The target is a type II toxin-antitoxin system RelE/ParE family toxin.

Target sequence: MSGEQARYFPAAGLELEEAFEWYLERSLKAAEEFLLEIDRALAVIAAAPRIWPQFEAGTRRFVLRQFPYSIIFREADSAIEVVAVAHHKRRPRYWYHRLKS

Starting Fv, numbered sequentially along each chain: VH: EVQLLESGGGLVQPGGSLRLSCAASGFIVRYSRMSWVRQAPGKGLEWVSSISAVLGYTYYADSVKGRFTISRDNSKNTLYLQMNSLRAEDTAVYYCARMSRRRGGESTDSTVWGQGTTVTVSS VL: QAVLTQPASLSASPGASASLTCTLRSGLSVGEYGIYWYQQKPGSPPQYLLRYSSDSDKQQGSGVPSRFSGSKDASANAGILLISGLQSEDEADYYCMIMENKIIVFGGGTKLTVL

All structures and effects described here come from computation, not from experiment.

Heavy V54I + light K102R raises predicted affinity. Heavy I54 in CDR-H2 keeps valine's hydrophobic contacts with target F20 and L35 but gives up L16. Light R102 in CDR-L3 reaches target L14, where the lysine had no lasting contact, and heavy Y31 gains a hydrogen bond to target E32. Either mutation could be responsible, and both carry forward.

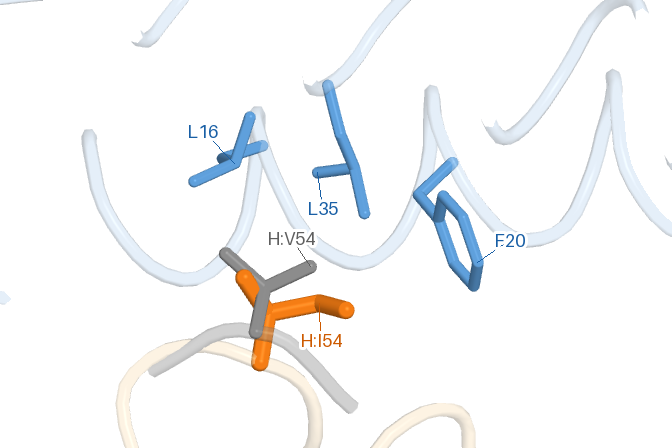
Heavy V54I with target L16, F20 and L35, showing the old side chain in gray, the new in orange and the target residues in blue. Here and below, any dashes link polar atoms that lie close in one sampled model; the description keeps to bonds found in a majority of the models.

Heavy R33G+S52F is a much poorer predicted binder than the best design so far. Glycine removes the arginine's faint contacts with target L14 and E17, while phenylalanine, like the serine before it, only grazes E17. Losing a positive charge and a hydroxyl beside a glutamate may be costly, though such marginal contacts hardly explain the size of the drop.

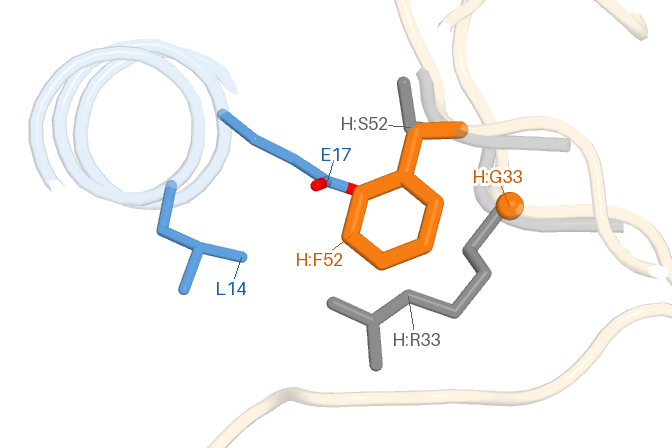
Heavy R33G+S52F with target L14 and E17.

With heavy Y31R+S107K, predicted affinity falls sharply. Heavy Y31 in CDR-H1 had rested against target F20, L24 and L28 and hydrogen-bonded to E32, whereas heavy S107 had no stable partner. The variant cannot be placed reliably on the target, so its contacts are unknown. Plausibly, arginine is a poor substitute for a ring on that largely hydrophobic patch.

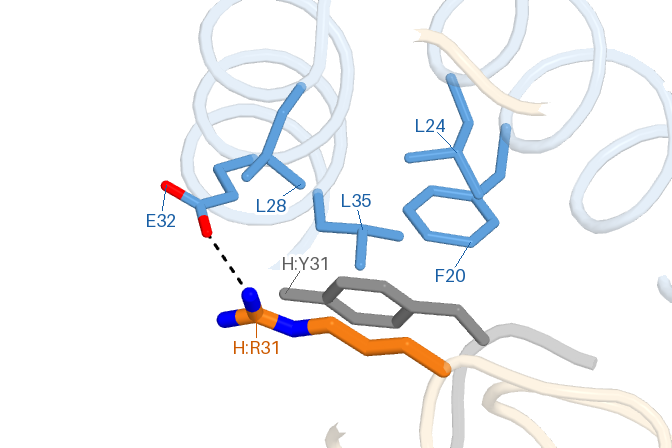
Heavy Y31R with target F20, L24, L28, E32 and L35.

Heavy R102T + light S29N leaves predicted affinity about the same and is not kept. In CDR-H3, threonine gives up the arginine's contacts with target E21 and W22 and its salt bridge to E25, but also removes a positive charge near target R26. That relief, with a new salt bridge from heavy R101 to target E18, may balance the loss. Neither residue at light 29 engages the target.

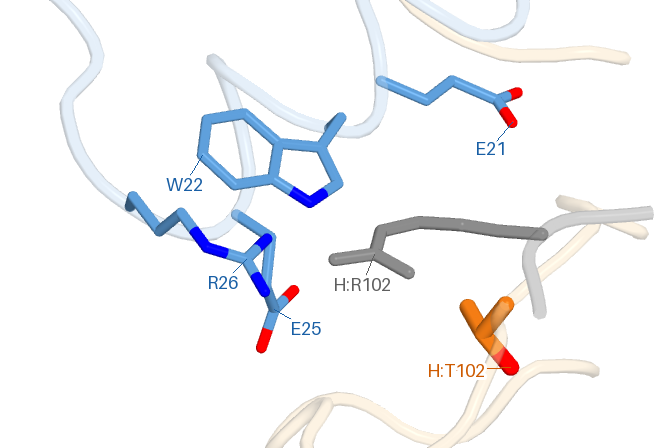
Heavy R102T with target E21, W22, E25 and R26.

Heavy Y31F+R33Y gives a far poorer predicted binder. Phenylalanine still meets target F20, L28 and E32, but loses L24 and has no hydroxyl for the E32 hydrogen bond. Heavy Y33 loses the arginine's faint contacts with target L14 and E17, and the binder shifts. The missing hydroxyl and the missing charge could both matter on this acidic surface.

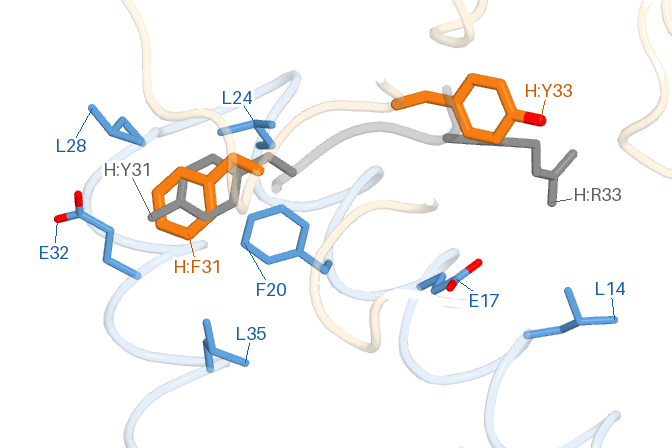
Heavy Y31F+R33Y with target L14, E17, F20, L24, L28 and E32.

With heavy A53S+Y57V, predicted affinity rises. Where alanine simply lay against target E17, serine hydrogen-bonds to E21, a natural pairing of a small donor with a carboxylate. Heavy 57 exchanges a glancing contact with target Y8 for one with E17, and light N101 settles against target L14. The new bond is a likely contributor, though it is not tested alone. This becomes the best design so far.

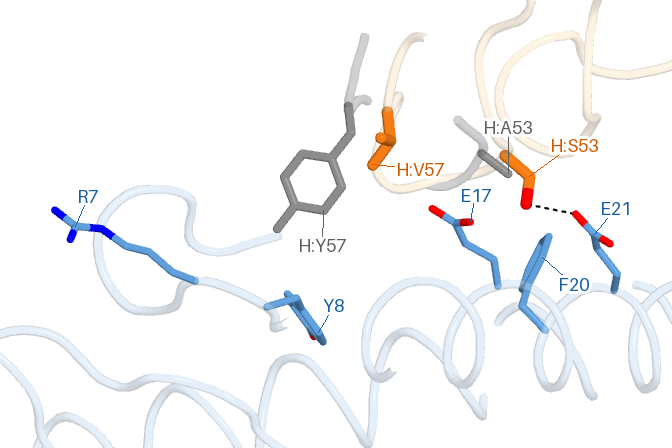
Heavy A53S+Y57V with target Y8, E17, F20 and E21.

Heavy L55Y+R103S makes predicted affinity fall steeply. Leucine had nestled among target Y8, G13, L16 and E17, but tyrosine retains only Y8, suggesting that the ring fits poorly against this stretch of helix. Serine drops the arginine's contact with target E25. Heavy R33 gains a salt bridge to target E17, while heavy S52 loses its hydrogen bond there.

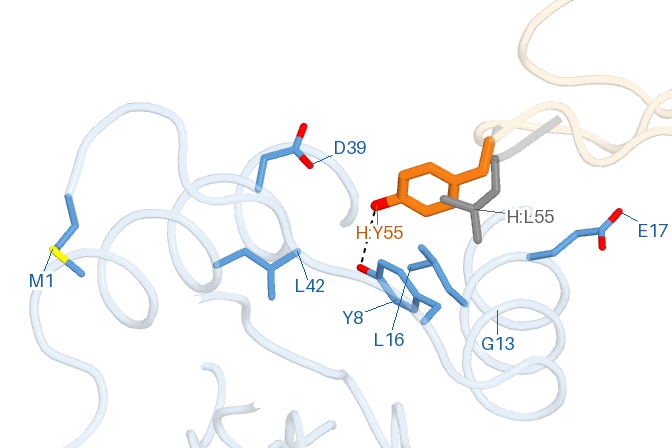
Heavy L55Y with target Y8, G13, L16 and E17.

For heavy R102T+R103K, predicted affinity is essentially unchanged. Threonine contacts target E21 and hydrogen-bonds to E25, which heavy R102 only brushed. Lysine, however, loses the contact heavy R103 made with target E25, and light N101 leaves target L14. Gains and losses seem to cancel, and the pair is set aside.

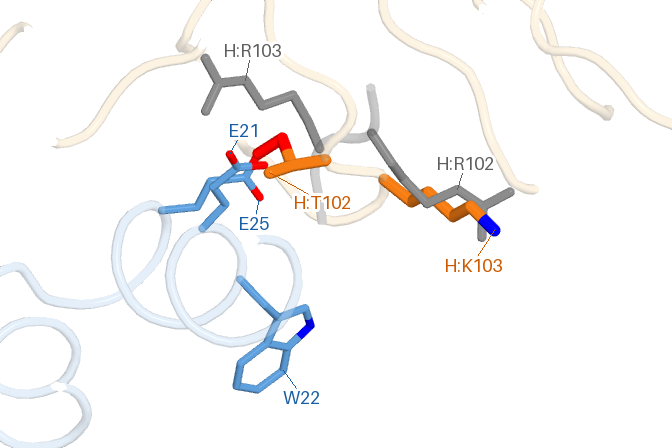
Heavy R102T+R103K with target E21, W22 and E25.

Heavy Y31F+R101W is a poorer predicted binder. Phenylalanine preserves the ring contacts but not the hydrogen bond to target E32. Tryptophan trades the arginine's salt bridge with target E18 for contact along E21, L24 and E25, and the binder moves. The added surface, even with a new salt bridge from light R102 to target E17, apparently does not repay the lost polar interactions.

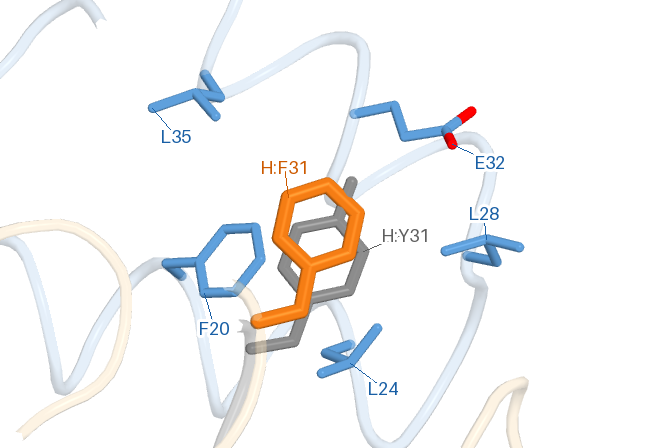
Heavy Y31F with target F20, L24, L28, E32 and L35.

Heavy S53F+I54W brings a large fall in predicted affinity. Serine had donated a hydrogen bond to target E21, and isoleucine had sat against F20 and L35. No trustworthy arrangement of the complex emerges for this variant, so crowding by two adjacent aromatic side chains is only a guess.

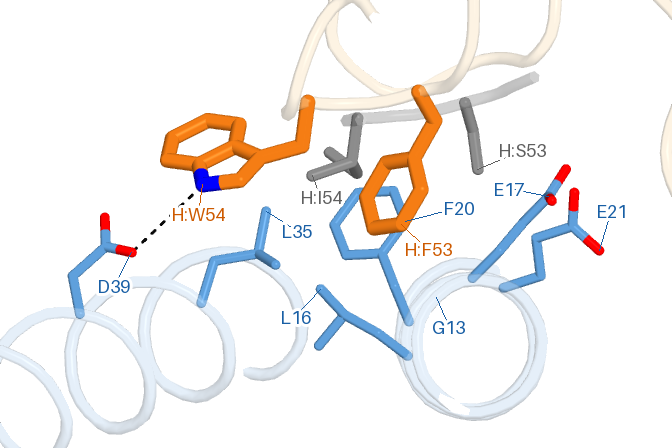
Heavy S53F+I54W with target L16, E17, F20, E21 and L35.

Heavy I54Y+L55V yields a much poorer predicted binder. Tyrosine keeps target L35 but leaves F20 for L16, I38 and a hydrogen bond to D39, while the shorter valine loses target E17. The binder shifts and gains salt bridges, but the hydrogen bonds from heavy Y31 to target E32 and heavy S52 to target E17 break. The new contacts seem to come at the expense of better ones.

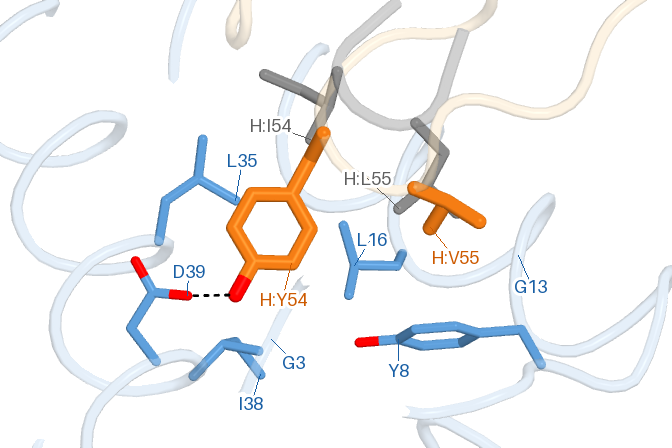
Heavy I54Y+L55V with target Y8, G13, L16, L35, I38 and D39.

With heavy Y31M+R102H, predicted affinity falls a long way. Methionine touches target F20 and E32 but lacks tyrosine's L28 contact and E32 hydrogen bond. Histidine lies against target L24 and E25, more contact than the arginine made, yet heavy S52 and L55 lose interactions with target E17. A flexible chain may anchor the binder less well than the tyrosine ring.

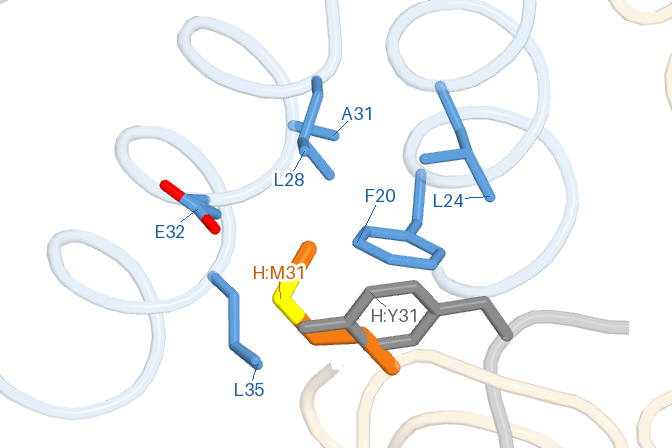
Heavy Y31M with target F20, L24, L28, E32 and L35.

Heavy R102T+R103H is a better predicted binder and becomes the best design so far. Both arginines had some contact with target E25, whereas threonine only skims L24 and histidine has no persistent partner. Light R102 takes over target L14 from light N101. This variant differs from heavy R102T+R103K only at 103, so histidine is favored over lysine in this setting, though its contacts do not show why.

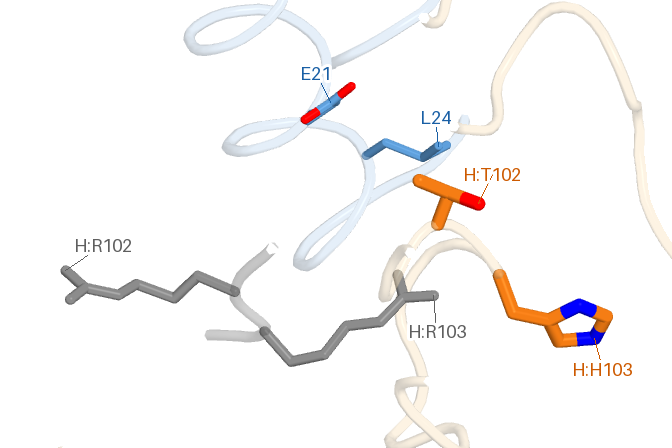
Heavy R102T+R103H with target E21 and L24, the old binder laid onto the new pose.

Heavy Y31H+V57R sends predicted affinity sharply down. Histidine holds target F20 and L24 but no longer reaches L28 or E32. Arginine, replacing a valine that scarcely met the target, bonds to the backbone of target P10, touches G13 and forms a salt bridge with E17. Meanwhile the binder shifts and heavy R33 loses its salt bridge to target E21. The losses appear to outweigh these additions.

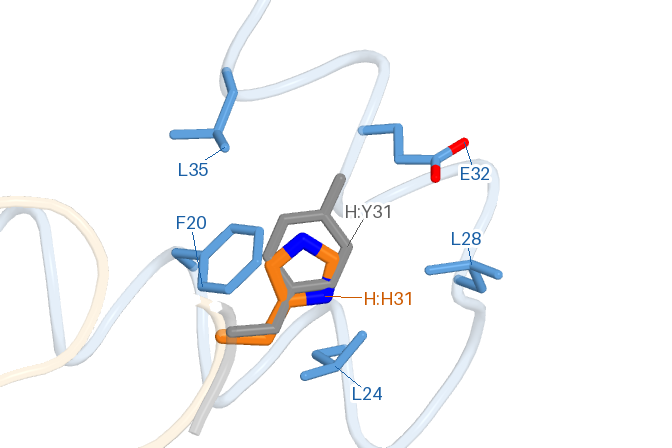
Heavy Y31H with target F20, L24, L28, E32 and L35.

For heavy S53R+E106F, predicted affinity falls. Arginine spreads over target E17, F20 and E21, replacing serine's hydrogen bond to E21 with a salt bridge. However, heavy R33 loses its own bridge to that glutamate, and heavy Y31 loses target L24, so the long side chain may just displace its neighbors. Heavy 106 has no regular target contact before or after.

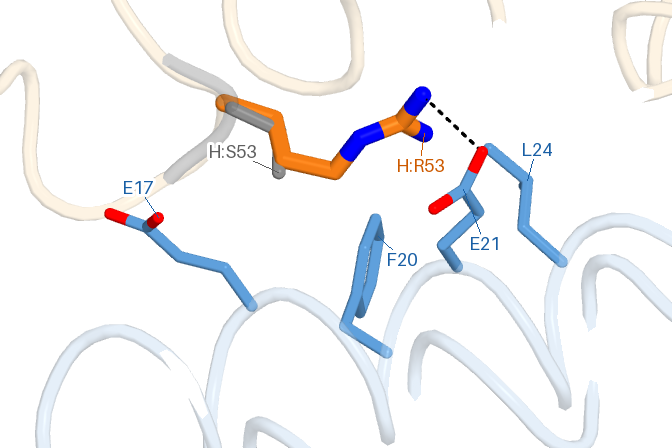
Heavy S53R with target E17, F20, E21 and L24.

Heavy Y31E+V57Y is a far poorer predicted binder. The complex is too uncertain to read new contacts from. Glutamate removes the ring that covered target F20, L24 and L28 and would put a negative charge near E32, a likely source of repulsion. Tyrosine at heavy 57, where valine only grazed target E17, reverses an earlier retained mutation and may also contribute.

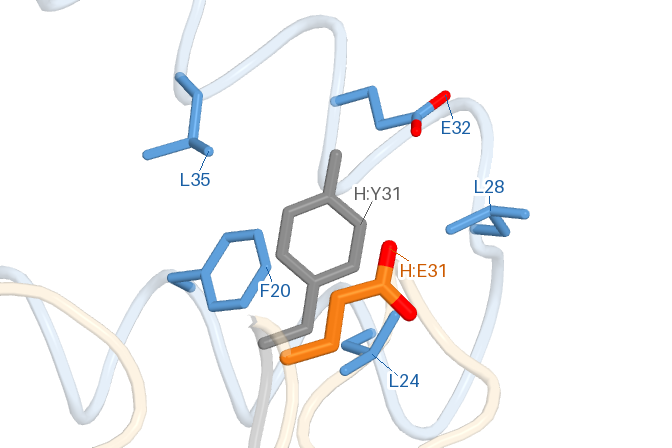
Heavy Y31E laid onto the earlier design's pose, with target F20, L24, L28, E32 and L35.

The best design overall combines heavy A53S+V54I+Y57V+R102T+R103H with light K102R, and it is a far better predicted binder than the start.

Final sequence: VH: EVQLLESGGGLVQPGGSLRLSCAASGFIVRYSRMSWVRQAPGKGLEWVSSISSILGVTYYADSVKGRFTISRDNSKNTLYLQMNSLRAEDTAVYYCARMSRTHGGESTDSTVWGQGTTVTVSS VL: QAVLTQPASLSASPGASASLTCTLRSGLSVGEYGIYWYQQKPGSPPQYLLRYSSDSDKQQGSGVPSRFSGSKDASANAGILLISGLQSEDEADYYCMIMENRIIVFGGGTKLTVL

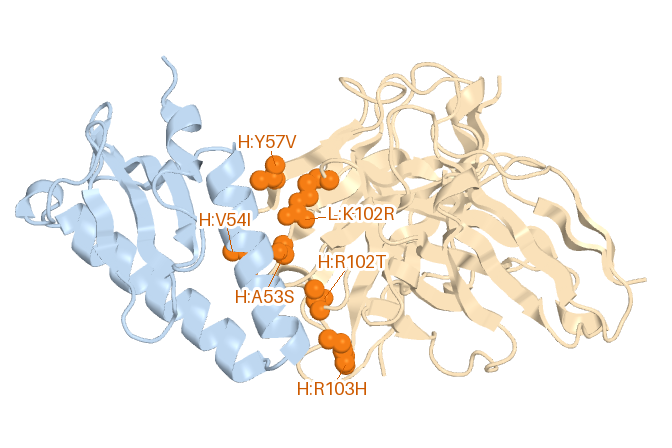
The final complex, with the target in pale blue, the binder in pale orange and side chains that differ from the start as orange spheres.

Against this target, the predictions favor snug hydrophobic contacts bordered by partners for its glutamates. Heavy 31 is best left as tyrosine, with its ring on target F20, L24 and L28 and its hydroxyl bonded to E32. Every variant replacing it fares worse, although each carries a second mutation. Medium aliphatic side chains suit CDR-H2, with heavy I54 on target F20 and L35, and heavy L55 among target Y8, G13, L16 and E17.

Around that core, the favored pattern is small hydroxyl side chains at heavy 52 and 53 for target E17 and E21, and arginines at heavy 33, heavy 101 and light 102 for target E21, E25 and E18, respectively. Heavy 102 and 103 do not need arginine, and threonine with histidine is the best predicted pair tried. The predictions argue against bulky residues at heavy 52 to 55, a charge at heavy 31, and new contacts that displace the existing hydrogen bonds to the target's glutamates.